The target is flavodoxin from Bacillota.

Target sequence: MRIGIIVHSQTGHTFSVAEKLQEKLSAAGHTVDLERLQTVGEAKLGAKVNFEALPDIGTYDALVFGAPVQAFSLSSVMQVYLGQITAVQGKRVAFLVTQQSPFSWMGGTRALRQFRNANGLRGAVFCGTGLVNWSKAGREQQINDVVKNLSQQLCPK

Starting binder: QEEEEEEEDFEDELEEFDEQGFDEEDVIEYYKYRQAFVRFVIKLAEKGMGEGDEEKEEEINKKYKKIFKKFMKEMLKKLLKKKEKKEEQ

This is the structural model for those sequences.
Amino acid sequence: MRIGIIVHSQTGHTFSVAEKLQEKLSAAGHTVDLERLQTVGEAKLGAKVNFEALPDIGTYDALVFGAPVQAFSLSSVMQVYLGQITAVQGKRVAFLVTQQSPFSWMGGTRALRQFRNANGLRGAVFCGTGLVNWSKAGREQQINDVVKNLSQQLCPK
Amino acid sequence: QEEEEEEEDFEDELEEFDEQGFDEEDVIEYYKYRQAFVRFVIKLAEKGMGEGDEEKEEEINKKYKKIFKKFMKEMLKKLLKKKEKKEEQ
């Protein structure tokens, strides 16, 4: 499949997990692009977000959207991006969330729900989610498990 | 008696805030308070986790989940009253 991994990553945490996912999917024989969203200037929480350029996602068979939790929610950058995309009808989608807070009630669960409910993803085929808690011990094993599960959910066989 | 509350008890309040369409200035200020609360809890948890004290981590979890729920309810009430006064003018 042609797979696009589209991430917002401010500190590099989400991007590093996405890199491992790209490696795993590529090793399984897929063509995988990893795209990091680029904003005009630094986006403040709750403020307007503008993009320098948007990734062309129309050619992908499957997509993974990844973002950190910010202030108990899916990052503002990713929320705005999801409001601007449209060409996802029939595509397979999965979601990746990273958080620094130690507890899932501090935004991880909400961010995954915000992904699932995004208007820009209407008509997509939901395949699965992954959540990485960056502040917990055993982070490397968490990442490996999330990458394994997401790859299986996105590409069952 | 066990407590089987889901970790999403106050997510309705968070969603209600997002749906209200508050002014950008009020949204930015509110998110600043949310983020300040998050940083505070992270620092407390790092002390507990750094000591390997799972009981302290659980104590922090229970205590600050309740405090946050109260904070969210009060901030939403305050912002709704502010919005109502604007609409009456």
């Amino acid at each position: 499949m042609r797979i696009g991994i589209i991430v917002h990553s401010q500190t590099g945490h989400t991007f590093s997990v996405a890199e491992k996912l790209q490696e795993k999917l590529s090793a399984a024989g897929h063509t995988v692009d990893l795209e990091r969203l680029q904003t005009v200037g630094e986006a403040k929480l709750g403020a307007k977000v503008n993009f320098e350029a948007l990734p062309d996602i129309g050619t992908y068979d499957a997509l993974v959207f990844g973002a950190p939790v910010q202030a108990f929610s899916l990052s503002s950058v990713m929320q705005v991006y999801l409001g601007q995309i449209t060409a996802v009808q029939g595509k397979r989608v999965a979601f990746l969330v990273t958080q620094q807070s130690p507890f899932s009630w501090m935004g991880g669960t909400r961010a995954l729900r915000q992904f699932r409910n995004a208007n820009g993803l209407r008509g997509a085929v939901f395949c699965g989610t992954g959540l990485v808690n960056w502040s917990k011990a055993g982070r490397e094993q968490q990442i490996n498990d999330v990458v394994k599960n997401l790859s299986q959910q996105l590409c069952p066989k | 008696q066990e407590e089987e509350e889901e970790e999403e008890d106050f997510e309705d309040e968070l969603e209600e805030f997002d749906e209200q369409g508050f002014d950008e200035e009020d949204v930015i200020e509110y998110y600043k308070y949310r983020q300040a609360f998050v940083r505070f809890v992270i620092k407390l948890a790092e002390k507990g986790m750094g000591e390997g004290d799972e009981e302290k981590e659980e104590e922090i979890n229970k205590k600050y989940k309740k405090i946050f729920k109260k904070f969210m309810k009060e901030m939403l009430k305050k912002l709704l009253k502010k919005k109502e006064k604007k609409e009456e003018q």

All structures and binding effects described here are computed by a model, not measured in a laboratory.

The first mutant is L14V/F68L. The binder's L14 rests against the target's R110, and its F68 against the target's F72 and W105. Predicted affinity is about the same, and the starting design remains the parent. Both smaller side chains keep those contacts, suggesting some latitude in hydrophobic size here.

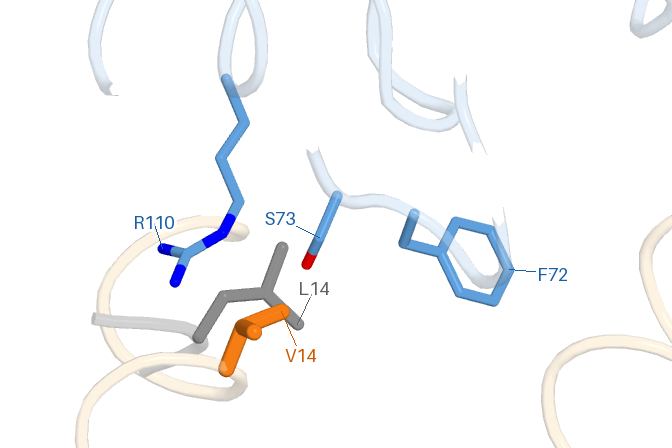
L14V near the target's F72 and R110, with the old side chain gray, the new one orange and target residues blue. The close-ups each come from a single predicted structure, whose polar contacts are dashed; a bond that most other predictions lack is treated as absent in the text.

L14R/I42R replaces that same leucine and an isoleucine lying against the target's Q100 and S101. The mutant is less likely to bind, by the model, and is dropped. It has no reliable pose, though repulsion between the new arginine at 14 and the target's R110 is plausible.

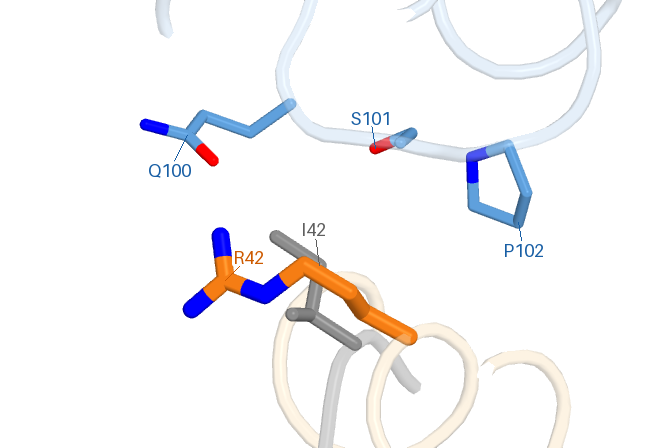
I42R beside the target's Q100, S101 and P102.

In D18E/N61S, the aspartate forms a salt bridge with the target's R110, while the asparagine touches the target's F103 and hydrogen-bonds to its W105. The modelled interaction gets much stronger, and this mutant becomes the parent. Both new residues keep those interactions, and the binder's Y64 now meets W105. The longer acid may reach R110 more easily, or the small serine may let the third helix settle closer.

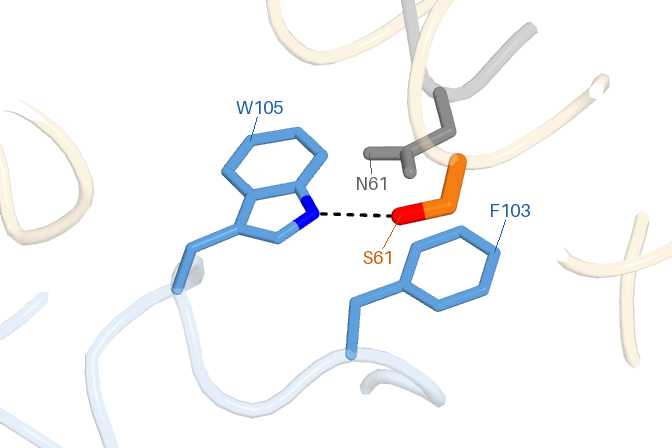
N61S with the target's F103 and W105.

A45Q/K65V changes an alanine against the target's P102 and S135 and a lysine along its W105. The predicted effect is strongly negative, so the parent stays. No dependable complex emerges. Glutamine may be too large for the alanine's place, and valine may be too short to cover the tryptophan.

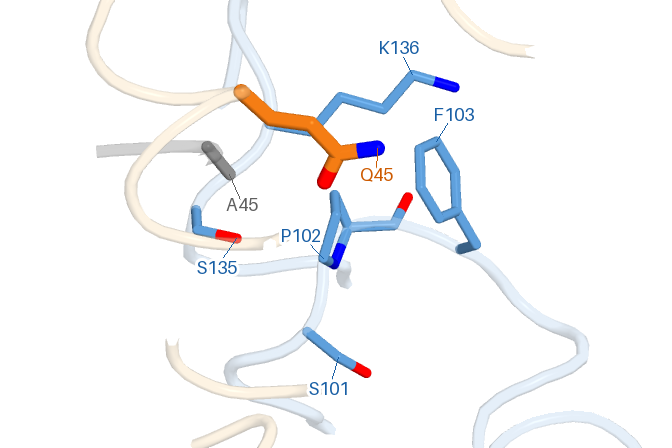
A45Q, overlaid on the parent's pose, near the target's P102 and S135.

V38I/K65E varies that lysine again, along with a valine that contacts the target's F72 and M106. Predicted affinity is far lower, and neither swap is kept. The model cannot place the binder with confidence. Crowding at 38 or an acid beside the tryptophan ring could be responsible.

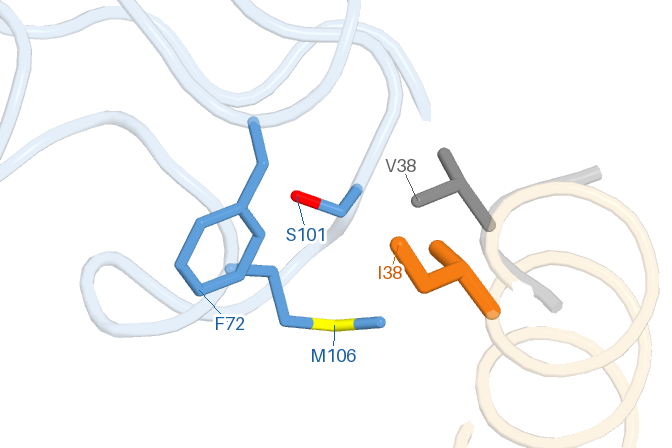
V38I with the target's F72, S101 and M106.

R34I/I42T/K65M combines three swaps. R34 touches the target's F72 and hydrogen-bonds to its A71 backbone, I42 lies against its Q100 and S101, and K65 against its W105. The modelled interaction gets weaker, leaving the parent in place. M65 still meets W105 and T42 hydrogen-bonds to S101, but I34 offers only a nonpolar contact with A71. The first helix also loses salt bridges to the target's R110 and R113, so the cost may be spread widely.

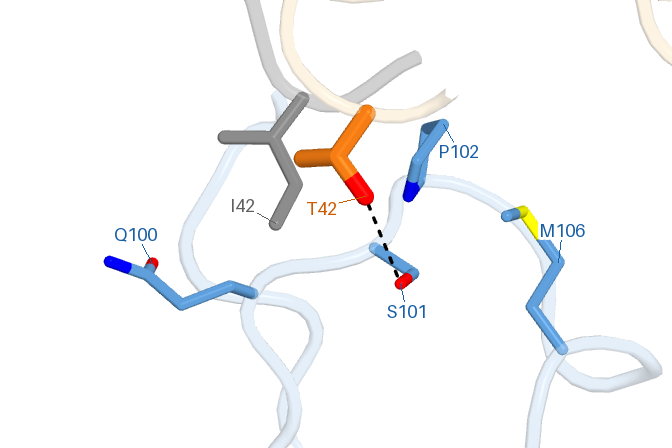
I42T beside the target's Q100, S101 and P102.

E3N/V38A alters a glutamate with no steady target contact and the valine against the target's F72 and M106. By the model, this mutant is less likely to bind, and it is set aside. A38 reaches F72 but not M106, probably leaving a hydrophobic gap, and the binder's D9 loses its salt bridge to the target's R113.

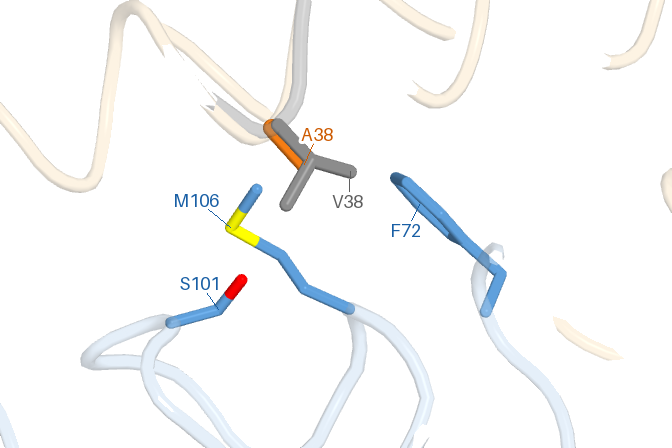
V38A with the target's F72 and M106.

In E6L/A45S, the glutamate has no regular partner on the target, and the alanine sits against the target's P102 and S135. Predicted affinity is much lower, so both swaps are discarded. L6 makes no lasting contact, S45 only grazes the alanine's partners, and the salt bridge from D9 is lost here too. Together with A45Q, this hints that position 45 suits a small nonpolar residue.

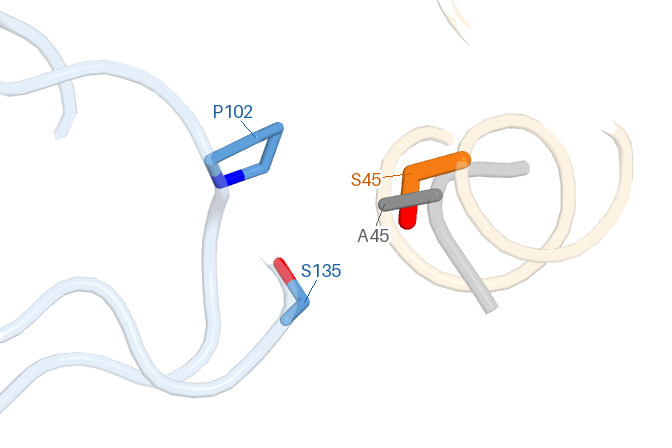
A45S beside the target's P102 and S135.

E11I/E13D changes a glutamate salt-bridged to the target's R110 and another without steady contact. The predicted effect is positive, and this mutant is the new parent. I11 lies across the target's T109, R110 and R113, while D13 stays out of contact. The binder's D12 takes over from D9 in pairing with R113, and its E7 and F10 gain contacts with the target's W105 and F72, respectively, though its Y64 and F68 leave W105. Arginine has a hydrocarbon stem, which isoleucine can plausibly cover while nearby acids satisfy the charged tip.

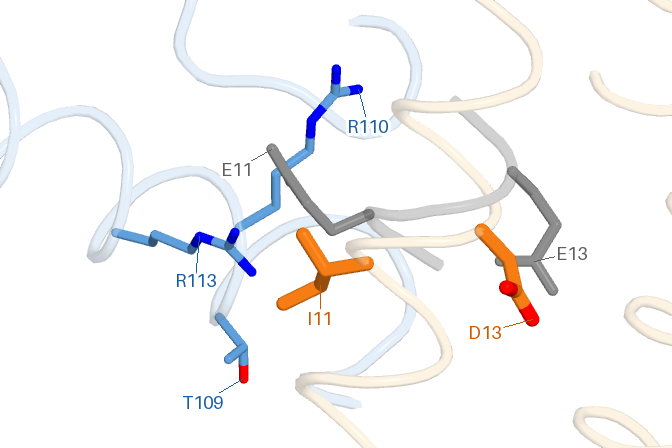
E11I/E13D with the target's T109, R110 and R113.

E46L/S61P replaces a glutamate that only brushes the target's S135 and the serine that meets its F103 and W105. The modelled interaction gets far weaker, and the parent is retained. The pose is too uncertain to read, but proline cannot make serine's side-chain hydrogen bond and probably distorts the third helix.

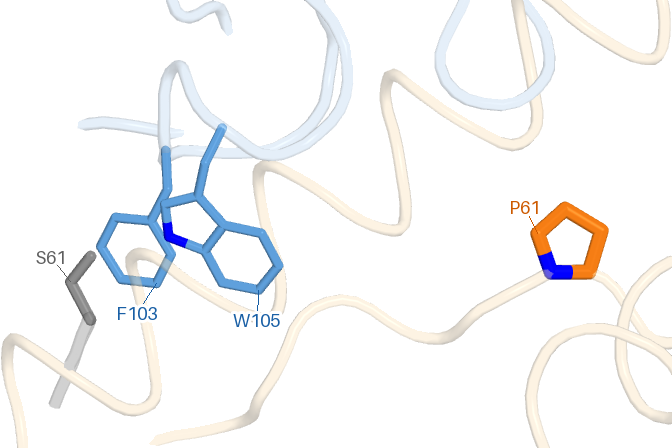
S61P, overlaid on the parent's pose, with the target's F103 and W105.

In E7K/F10Y, the glutamate hydrogen-bonds to the target's S104 and T109 and touches its W105, while the phenylalanine contacts its F72 and W105. This mutant is far less likely to bind, by the model, and goes no further. K7 finds no stable partner, Y10 moves to the target's R110 and R113, and the binder's I11 loses its contacts. Lysine cannot accept hydrogen bonds as glutamate does, and the tyrosine hydroxyl may fit poorly among the aromatic rings.

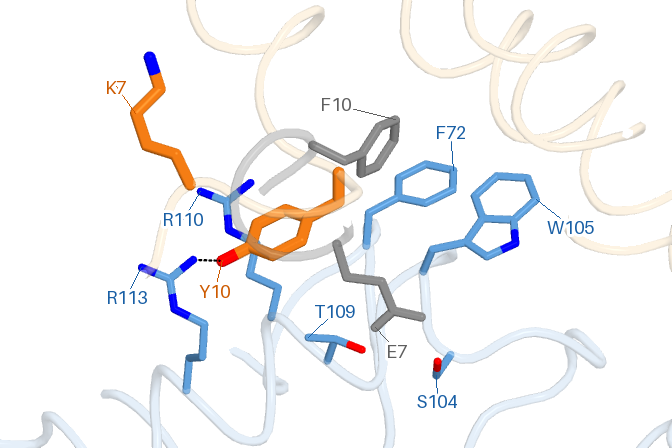
E7K/F10Y among the target's F72, S104, W105, T109, R110 and R113.

R34S/S61Q swaps the arginine against the target's F72 and the serine at its F103 and W105. Predicted affinity is far lower, and the parent holds. S34 still touches F72 and Q61 still hydrogen-bonds to W105, but the pose shifts. The binder's E7 loses its hydrogen bonds and its F10 leaves W105. A longer residue at 61 or a shorter one at 34 may change how the helices sit.

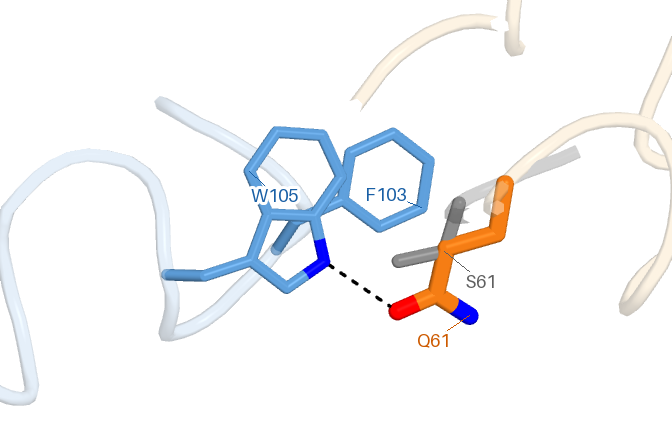
S61Q beside the target's F103 and W105.

I11L/I42H changes the isoleucine spanning the target's T109, R110 and R113 and the one against its Q100 and S101. The predicted effect is sharply negative, and the mutant is rejected. With no trustworthy pose, the cause is unclear, although every mutant so far with a more polar residue at 42 has lost ground.

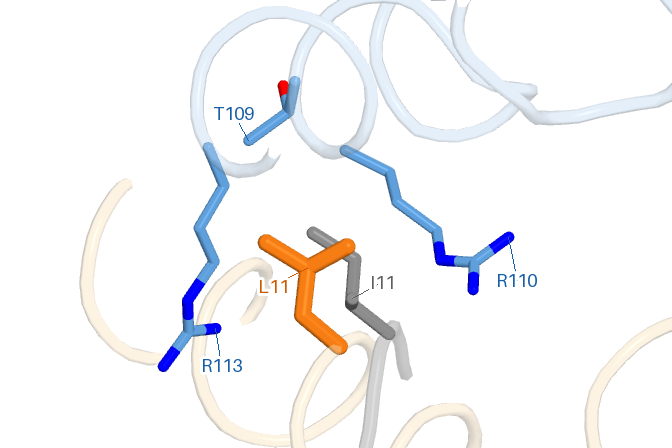
I11L with the target's T109, R110 and R113.

F10Y/E15V revisits the phenylalanine at the target's F72 and W105 and replaces a glutamate salt-bridged to its R110 and R113. The modelled interaction gets much weaker, so the parent is unchanged. Y10 scarcely reaches W105, V15 has no steady contact, and the binder's E7 loses its hydrogen bonds. Tyrosine has left the aromatic site in both mutants carrying it, which implicates the hydroxyl, but the missing salt bridges may matter too.

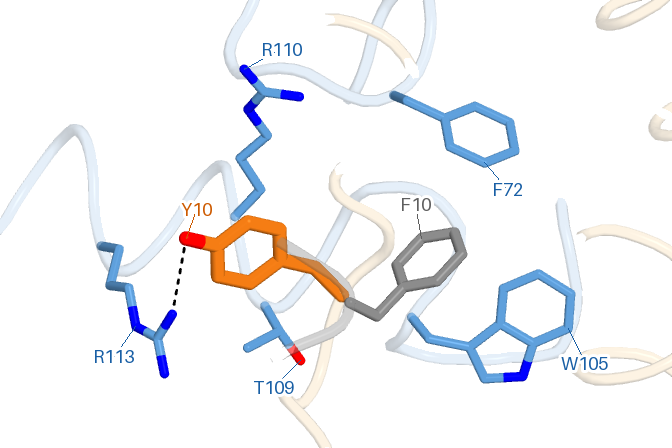
F10Y near the target's F72, W105 and R110.

In E8D/E54K/K65M, E8 pairs with the target's R113, E54 has no consistent contact, and K65 lies along the target's W105. Predicted affinity is higher, and all three swaps pass into the new parent. D8 keeps the salt bridge, K54 stays out of contact and M65 rests on W105, while the binder's F68 leaves the target's F72. Methionine may suit the ring as a long, uncharged partner, but it also appeared in the weaker R34I/I42T/K65M, and these similar contacts do not explain the gain.

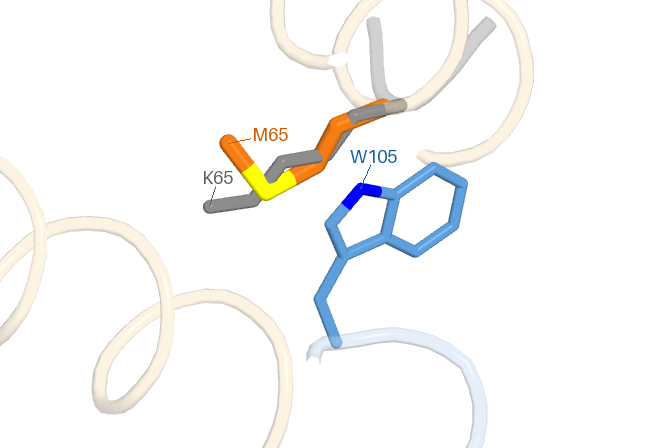
K65M beside the target's W105.

E6I/Y31K alters two residues that have no steady target contact in the parent. The predicted effect is neutral, and the parent stays. Neither new side chain engages the target, which probably explains the tolerance, although the binder's F68 returns to the target's F72.

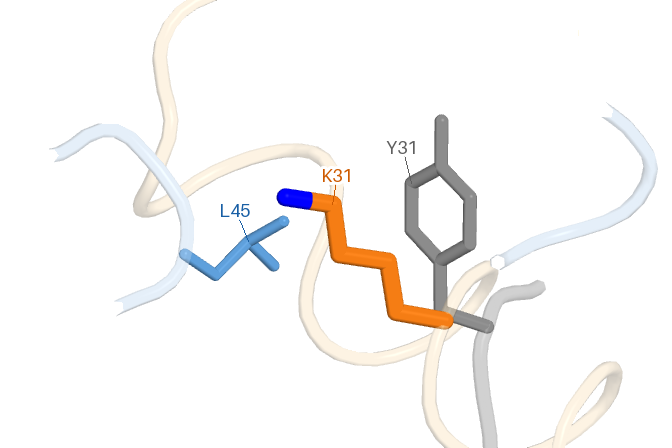
Y31K near the target's L45.

D8E/E15D/V38Q changes the acids paired with the target's R113 and R110, respectively, and the valine against its F72 and M106. By the model, the mutant is much less likely to bind, and it is not kept. E8 hardly reaches R113, although D15 pairs with both arginines. Q38 gains a hydrogen bond to the target's S101 but leaves F72, so a polar amide may be a poor trade for valine's close hydrophobic fit.

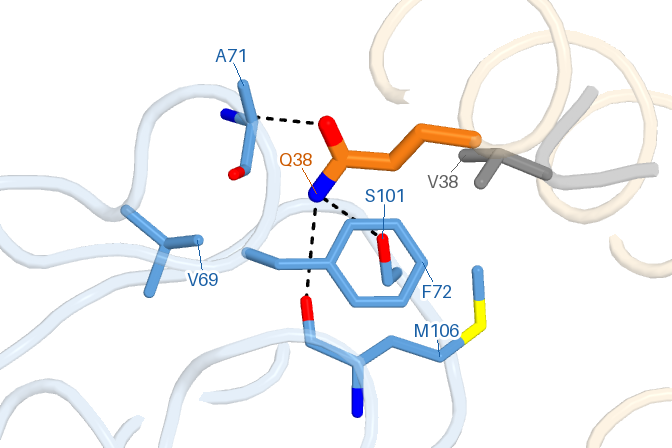
V38Q among the target's F72, S101 and M106.

The best design carries E8D/E11I/E13D/D18E/E54K/N61S/K65M. It has a confidently modelled interface and is far more likely to bind, by the model, than the starting design.

Final binder: QEEEEEEDDFIDDLEEFEEQGFDEEDVIEYYKYRQAFVRFVIKLAEKGMGEGDKEKEEEISKKYMKIFKKFMKEMLKKLLKKKEKKEEQ

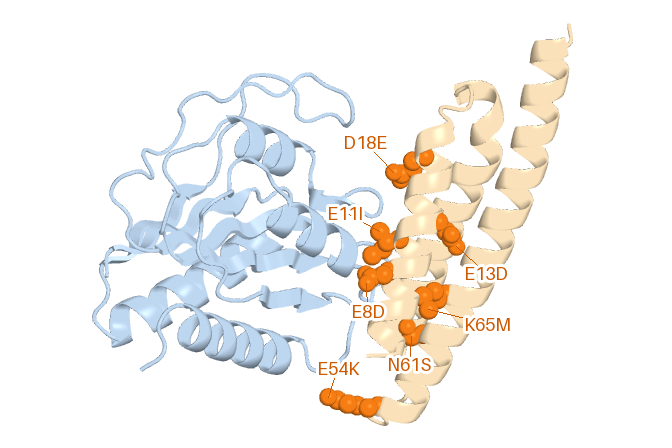
The final complex, with the target pale blue, the binder pale orange and side chains that differ from the start as orange spheres.

The predictions favor a binder that covers the target's hydrophobic loop residues F72, P102, F103, W105 and M106 with closely fitting side chains. That means phenylalanine at binder positions 10 and 37, valine at 38 and 41, alanine at 45, and methionine at 49 and perhaps 65. A small hydrogen-bonding residue at 61 suits the target's W105, while the binder's R34 rests on F72 and its I42 on Q100.

Against the target's R110 and R113, the predictions favor isoleucine at binder position 11 and a modest hydrophobe at 14, surrounded by acids at 8, 12, 15 and 18. The binder's E7 hydrogen-bonds to the target's S104 and T109, and its E57 pairs with the target's K136.

They disfavor positive charge at binder positions 7 and 14, tyrosine at 10, polar residues at 42 and 45, proline or glutamine at 61, and departures from valine at 38 or arginine at 34. Every swap was made alongside others, so each of these preferences is an inference.